Sequence edits in a minibinder against a Snodgrassella Sel1 repeat protein

The target was a Sel1 repeat sequence from Snodgrassella, possibly one domain of a larger protein. Its binding site was a largely helical surface of aromatic, aliphatic and polar side chains, with acidic residues along it. The binder was a 65-residue minibinder with two helices joined by a loop.

Target sequence: MSNEKMDTKKSDKFLSTLEAAQKGDADAQFNLGVMYENGEETEQNYAEAYKYYRLAAEQGNIGAQVNLGLFYSEGYEVEQNYEKAAEYYAAAAAQGDAIAQYNLGLLYENGDGVE

Starting binder sequence: MKELTKEEAIERAREIQKDFLENEEEPEKEAKEARELFDKGEGKDLYLVNLFYNLKRRIKKALKR

This is the structural model for those sequences.
Amino acid sequence: MSNEKMDTKKSDKFLSTLEAAQKGDADAQFNLGVMYENGEETEQNYAEAYKYYRLAAEQGNIGAQVNLGLFYSEGYEVEQNYEKAAEYYAAAAAQGDAIAQYNLGLLYENGDGVE
Amino acid sequence: MKELTKEEAIERAREIQKDFLENEEEPEKEAKEARELFDKGEGKDLYLVNLFYNLKRRIKKALKR
């Protein structure tokens, strides 16, 4: 009866990351989001990825801000929204992130969601 | 850092694309090293991996236009 889904693929790395994320560690929240997005160390779950990216981004985590910008620009788990994408990209870009600076520039150049 | 104006953001994006096309190998090496460390449980995060592959995808898409 059992298949590989009952073997949850949870590791010590996942469990320690989860514990730190639940205590509010923004970097751990970002890493947990990546693990959920890609199904690394746990089952893939885009909704959980979005949730933890939101928590990390609210604390200024650059990687989470970039990934939320991508979620909103592409419509992953959320309705596509270039204005929200630009807001997240701008926050990360202000911290020096090259992906965010690049994507914000493309939004401006194409006129998507910004003026 | 500073908030970018529209013109500054466009100029910055062009600079990033130029730098990436001139020396893609260095950031790719950094991303591969970060991935290896993370897979061993030694790395702290996947930021550099995310940075490199998203930039690569976005720049390649833009150049086909």

All structures and binding effects described here were computed, and none was measured.

In the starting complex, the binder's first helix ran along target A98, Q101, Y102, G105, Y108 and E109, and its far end and the following loop met target K13, N31, V34, M35 and E40. The second helix faced target I62, G63, N67, L70, E74, D97, I99, Y102 and N103. Each mutant was made from, and compared with, the best design so far, called the template. All edits were in the binder.

(1) R58->N left predicted binding about the same. In the second helix, R58 had rested against target L70 and Y102, formed a salt bridge with E74 and hydrogen-bonded to N103. The shorter asparagine kept only the Y102 contact and the N103 bond, which suggested that the salt bridge contributed little overall. The template was unchanged.

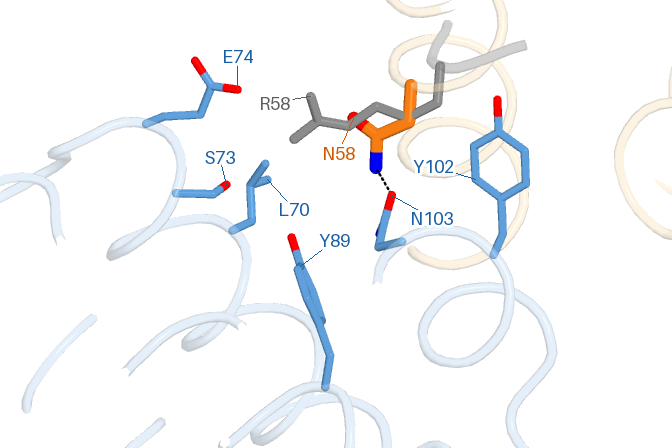
R58->N near target L70, E74, Y102 and N103, with the old side chain in gray, the new one in orange and target residues in blue. These views use one predicted model apiece and draw its polar contacts as dashes; only those that persist from model to model count as bonds in the text.

(2) With R58->E, the binder was predicted to bind more tightly. Glutamate lay against target L70, Y102 and N103, but gave up the hydrogen bond and replaced the salt bridge with a like charge near E74. Charge pairing therefore did not explain the gain, although a better fit among these neighbors may have contributed. This mutant became the template.

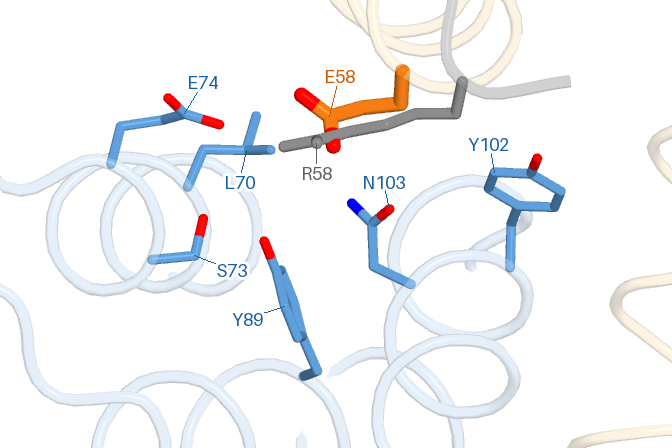
R58->E with target L70, E74, Y102 and N103.

(3) A13->P made the modelled interaction much weaker. A13, in the first helix, sat against target Y102 and G105. Proline also reached L106, but binder Q17 lost its hydrogen bond to target Y102 and binder L55 lost contact with that ring. Proline lacks a backbone amide hydrogen and probably distorted the helix, at a cost that new contacts elsewhere did not offset. The edit was discarded.

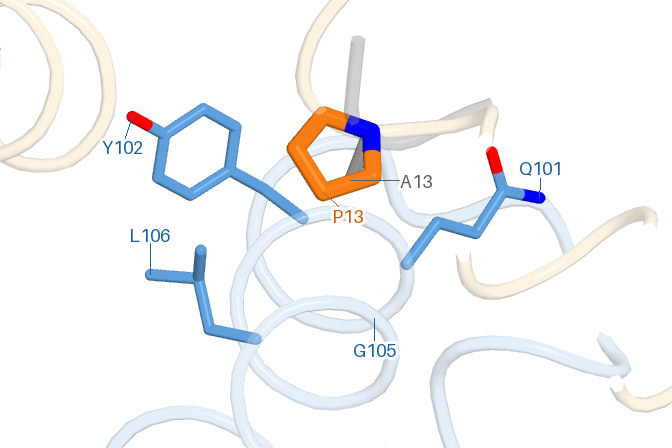
A13->P with target Q101, Y102, G105 and L106.

(4) The Q17->L mutant was far less likely to bind, by the model. Q17, one turn further along the first helix, had hydrogen-bonded to target Y102, which a leucine side chain cannot do. The mutant could not be placed reliably on the target, so the importance of that bond remained an inference. Q17 was retained.

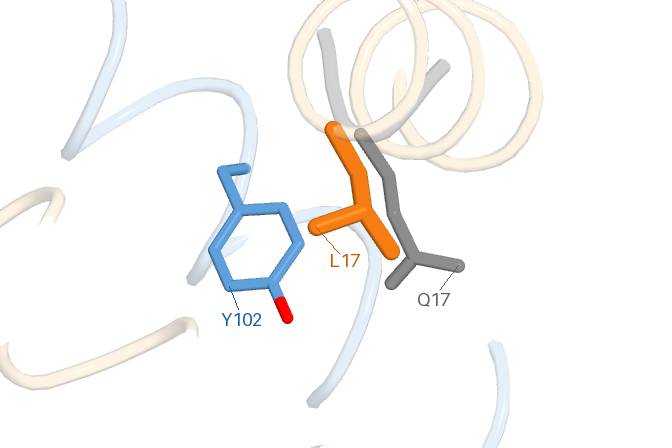
Q17->L beside target Y102.

(5) For E3->K, V49->T and E58->R together, the predicted effect was negative. Positions 3 and 49 had no stable contact with the target before or after. Arginine regained its salt bridge to target E74 and hydrogen bond to N103. The result agreed with the earlier preference for E58, though the other edits could have contributed. None was kept.

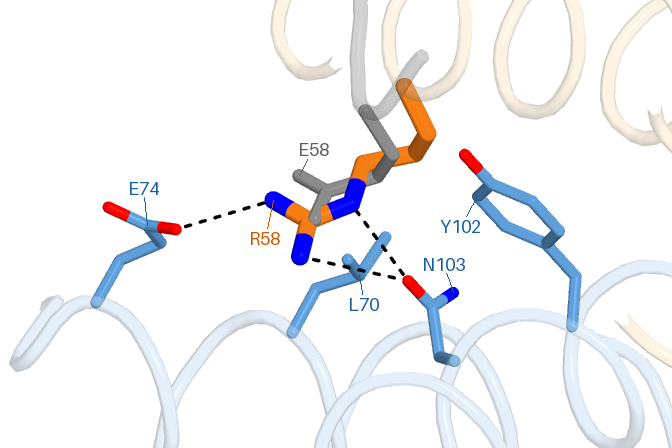
E58->R with target L70, E74, Y102 and N103.

(6) Combining K2->Y, D45->Y and E58->V gave a binder predicted to bind much more weakly. Position 2 only grazed target A94 in either form. The loop edit at 45 removed a like charge near target D27 without adding a lasting contact. Valine at 58, short and less suited to a helix, kept target Y102 but lost L70 and N103. The loss could not be assigned to one edit, and the template stayed.

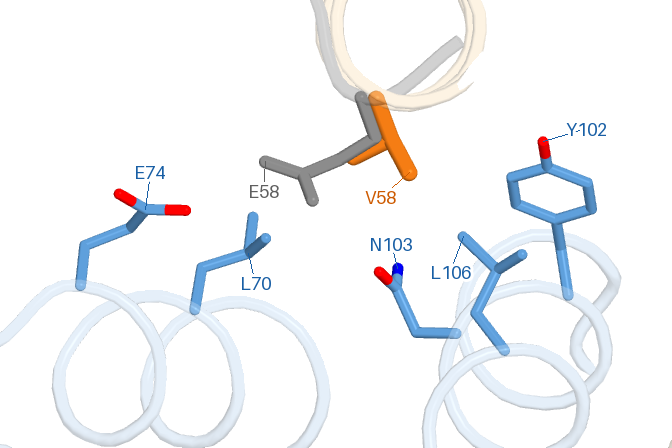
E58->V with target L70, E74, Y102, N103 and L106.

(7) The modelled interaction became weaker with M1->S, I16->N, N54->L and R65->T. S1 and N16 hydrogen-bonded to the target backbone at A94 and A98, respectively, but N16 lost isoleucine's contact with target Q101. L54 gave up a hydrogen bond to target N67 and only skimmed the surface, while T65 lost a faint contact with target N110. Binder Q17 and L55 also disengaged from target Y102. The new polar bonds apparently did not compensate, and the set was dropped.

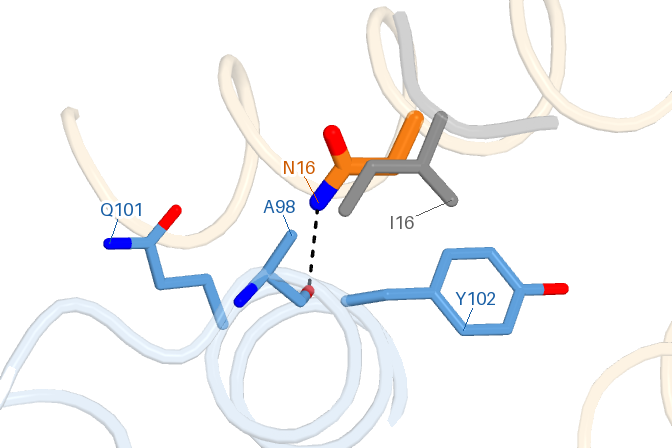
I16->N with target A98, Q101 and Y102.

(8) L51->S had a positive predicted effect. L51, in the second helix, had leaned on target I99, whereas serine only brushed D97 and I99. Binder F38 gained a backbone hydrogen bond to target K13, and binder Y47 lost nonpolar contact with target D97. Those same shifts accompanied the loss in mutant 5, so the contacts did not explain the gain. S51 was carried forward.

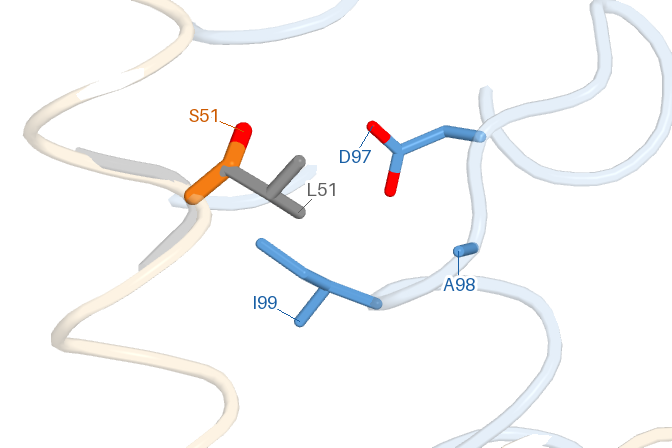
L51->S with target D97, A98 and I99.

(9) After L46->R, the binder was much less likely to bind, by the model. L46, in the connecting loop, had covered target V34 and made a backbone hydrogen bond to N31. No dependable bound arrangement emerged for the mutant. A long, charged side chain probably suited this nonpolar spot poorly, and leucine was retained.

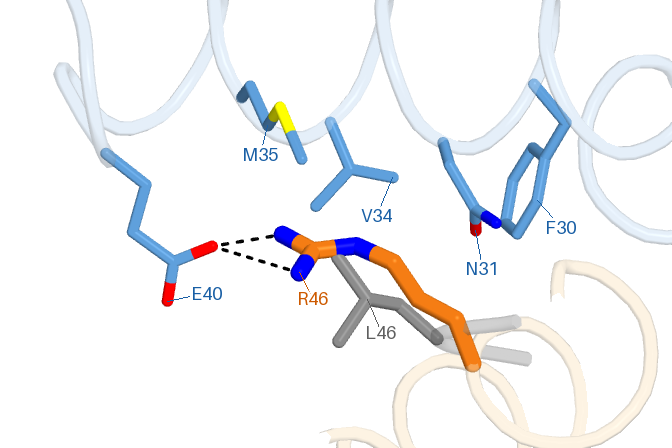
L46->R with target F30, N31, V34, M35 and E40.

(10) R14->K, P27->Y, L48->E and A62->N together made the modelled interaction stronger. K14 lost arginine's salt bridge to target E109, and positions 27 and 48 remained off the interface. Late in the second helix, N62 hydrogen-bonded to target Y102 and rested on L106, both of which alanine had only grazed. Binder L46 and N50 also gained contact with target N31 and V34, respectively. No edit could be credited alone, and all four entered the template.

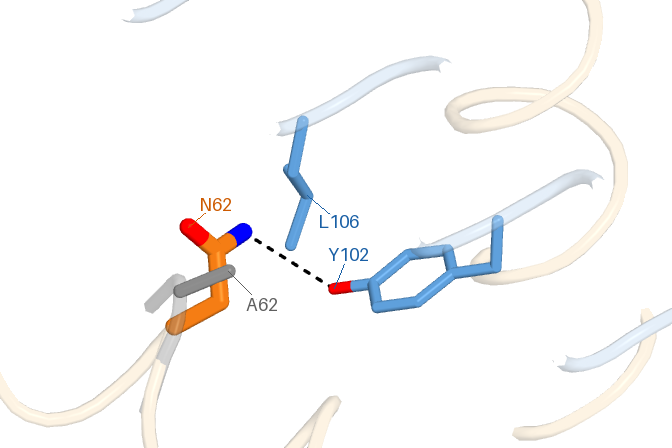
A62->N with target Y102 and L106.

(11) The mutant carrying L46->Y, N50->Q and N62->A was predicted to bind more weakly. Y46 reached target M35 and hydrogen-bonded to E40, but lost the backbone bond to N31. N50 had fitted against target F30 and V34 and bonded to N67, whereas the longer glutamine made only glancing contacts. A62 lost the bond to target Y102. Any of these losses could have mattered, and the edits were discarded.

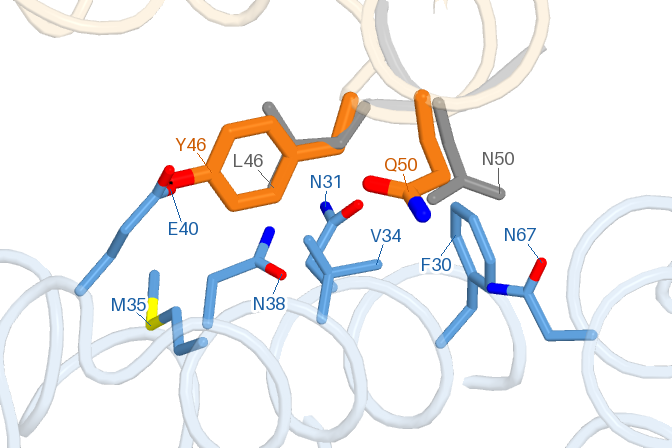
L46->Y and N50->Q with target F30, N31, V34, M35, E40 and N67.

(12) With R35->K, V49->I and K64->A, the binder was more likely to bind, by the model. K35, in the first helix, preserved the salt bridge to target E40, and neither 49 nor 64 engaged the target. The contacts offered no explanation, although isoleucine and alanine might have favored the second helix. All three edits were adopted.

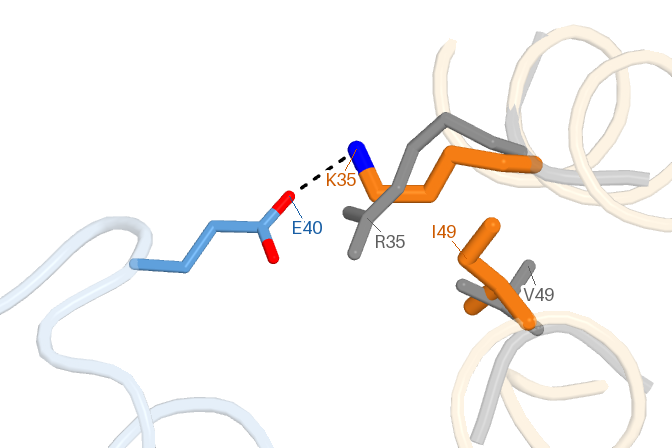
R35->K and V49->I, with target E40.

(13) N62->V made little difference to the modelled interaction. Valine kept the contact with target L106 but could not hydrogen-bond to Y102, and binder Q17 lay less closely against that ring. The bond from position 62 thus seemed dispensable, and was unlikely to explain mutant 10 by itself. The template kept N62.

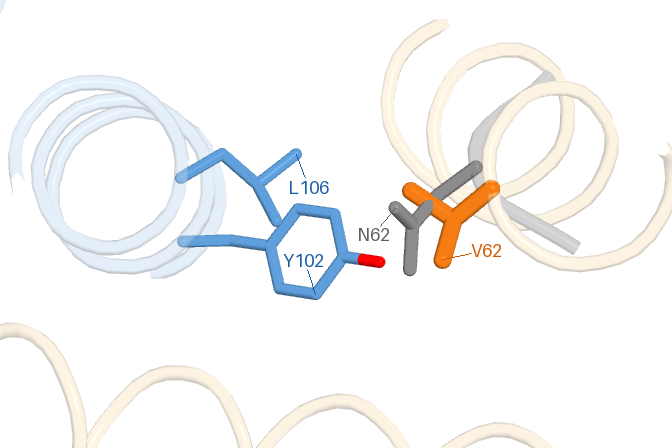
N62->V with target Y102 and L106.

(14) Y47->I had a strongly negative predicted effect. At the start of the second helix, Y47 had spanned target F30, I62 and G63 and hydrogen-bonded to D97. Isoleucine reached only F30, and binder F38 lost contact with target N31. The site appeared to need the reach of the ring, its hydroxyl, or both, and Y47 stayed.

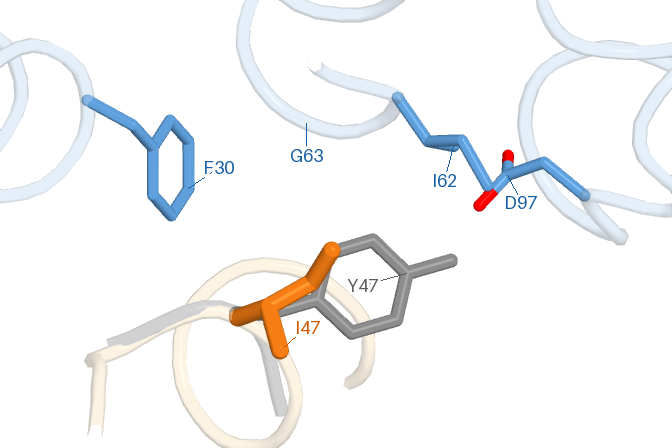
Y47->I with target F30, I62, G63 and D97.

(15) Together, A9->P, L55->S and E58->K led to weaker predicted binding. P9 still touched target Y108 but may have strained the first helix. S55 lost most of leucine's nonpolar contact with target I99 and Y102. K58 formed a salt bridge with target E74 and reached L106, but left L70. Their separate effects were unresolved, and none was carried forward.

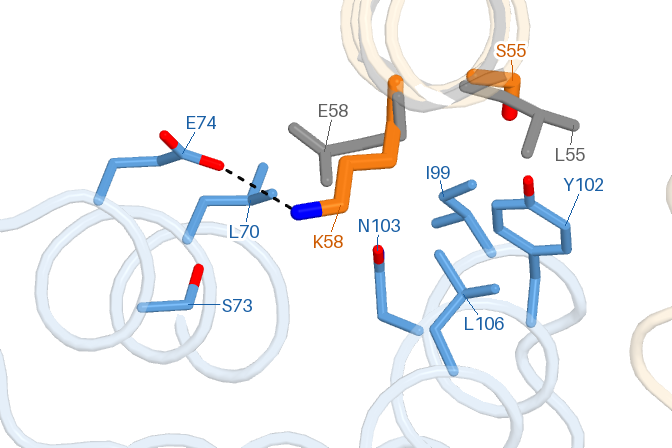
E58->K and L55->S with target L70, E74, I99, Y102, N103 and L106.

(16) N54->Q weakened the modelled interaction. Both amides, in the middle of the second helix, hydrogen-bonded to target N67 and touched L70. However, binder E58, one turn away, lost contact with target N103, so the extra methylene may have disturbed the local fit. N54 was retained.

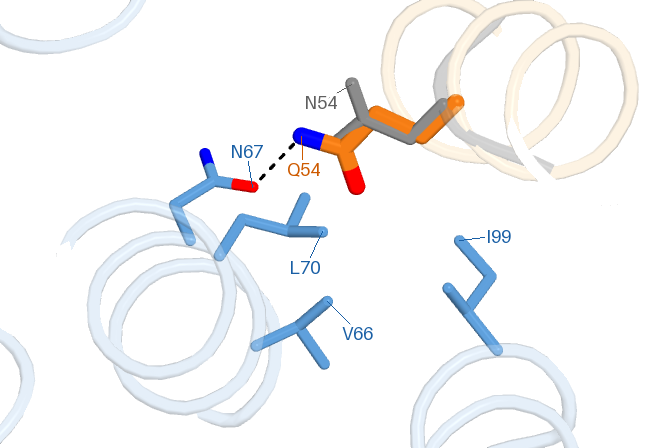
N54->Q with target V66, N67, L70 and I99.

(17) A9->L, A13->V, L46->V and E58->Y produced a mutant predicted to bind far more weakly. L9 added contacts with target Q101 and L104, V13 with L106, and V46 with F30. Y58 kept only target L70, while binder I16 lost target Q101 and binder N62 lost target L106. Bulkier side chains may have pushed the helices out of position, though no edit was isolated. The template was unchanged.

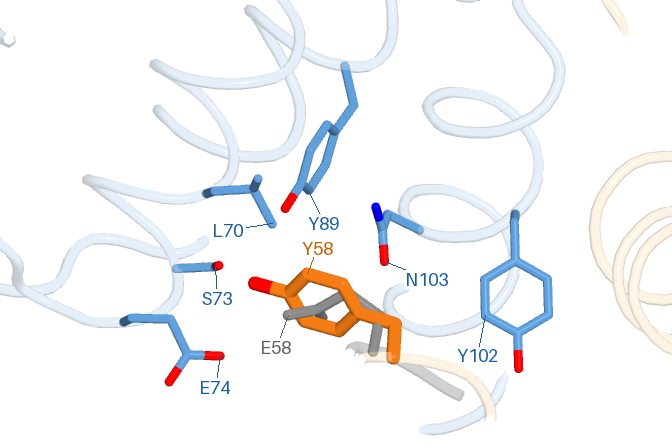
E58->Y with target L70, E74, Y102 and N103.

(18) The predicted effect of D45->W was strongly negative. Tryptophan removed the like charge near target D27 and settled against N31, while binder F38 lost its own contact with target N31. A large ring may have crowded or reshaped the loop, which would also fit the result with Y45 in mutant 6. D45 was kept.

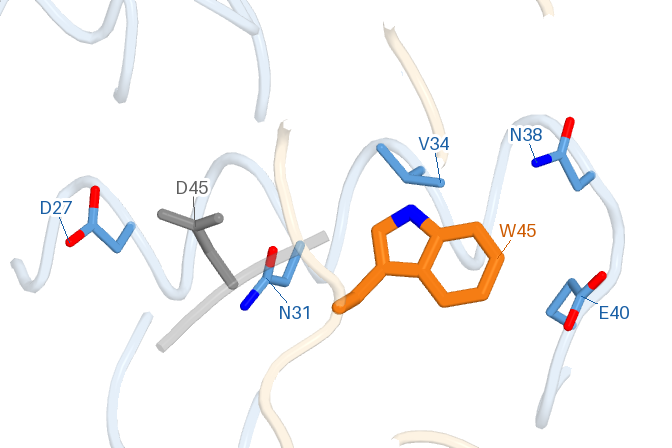
D45->W with target D27, N31, V34, N38 and E40.

(19) With K2->M, predicted binding was essentially unchanged. Lysine had made only marginal contact with target A94, and methionine made no consistent contact, as might be expected near a flexible chain end. The edit was not adopted.

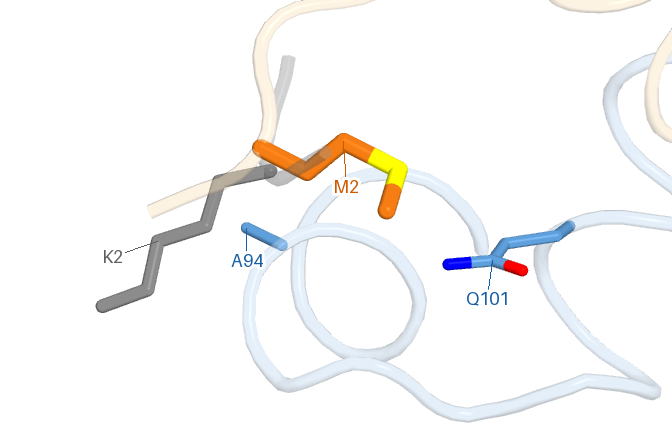
K2->M near target A94 and Q101.

The best design was mutant 12, which carried R14->K, P27->Y, R35->K, L48->E, V49->I, L51->S, R58->E, A62->N and K64->A. It was predicted to bind much more tightly than the starting binder, and its interface was modelled with confidence.

Final binder sequence: MKELTKEEAIERAKEIQKDFLENEEEYEKEAKEAKELFDKGEGKDLYEINSFYNLKREIKKNLAR

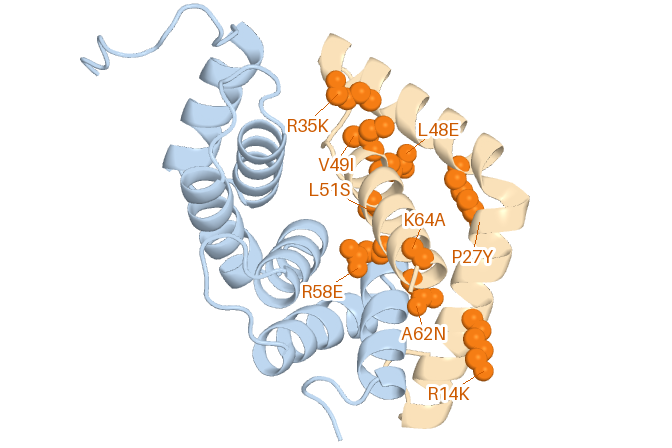
The final complex, with the target in pale blue, the binder in pale orange and side chains that differ from the start as orange spheres.

Overall, the predictions favored a binder that surrounded target Y102, with a small A13, a hydrogen-bonding Q17 and nonpolar I16, L55 and I59, although 16 and 55 were edited only in combinations and 59 not at all. They also favored a nonpolar L46 over target V34, an aromatic Y47 reaching target D97, and short amides at 50 and 54 beside target N67, with the evidence clearer for 54. Glutamate was preferred at 58 and serine at 51, while 62 accepted asparagine or valine. In the final model, binder F38 lay against target K13, N31 and M35, and binder K35, K61 and R65 paired with target E40, E74 and E109, respectively.

The predictions disfavored proline at 13, leucine at 17, arginine at 46, isoleucine at 47, a longer amide at 54 and a bulky ring at 45. Added salt bridges or hydrophobic contacts were not reliable guides to modelled binding, and the best design kept like charges near target D27 and E74.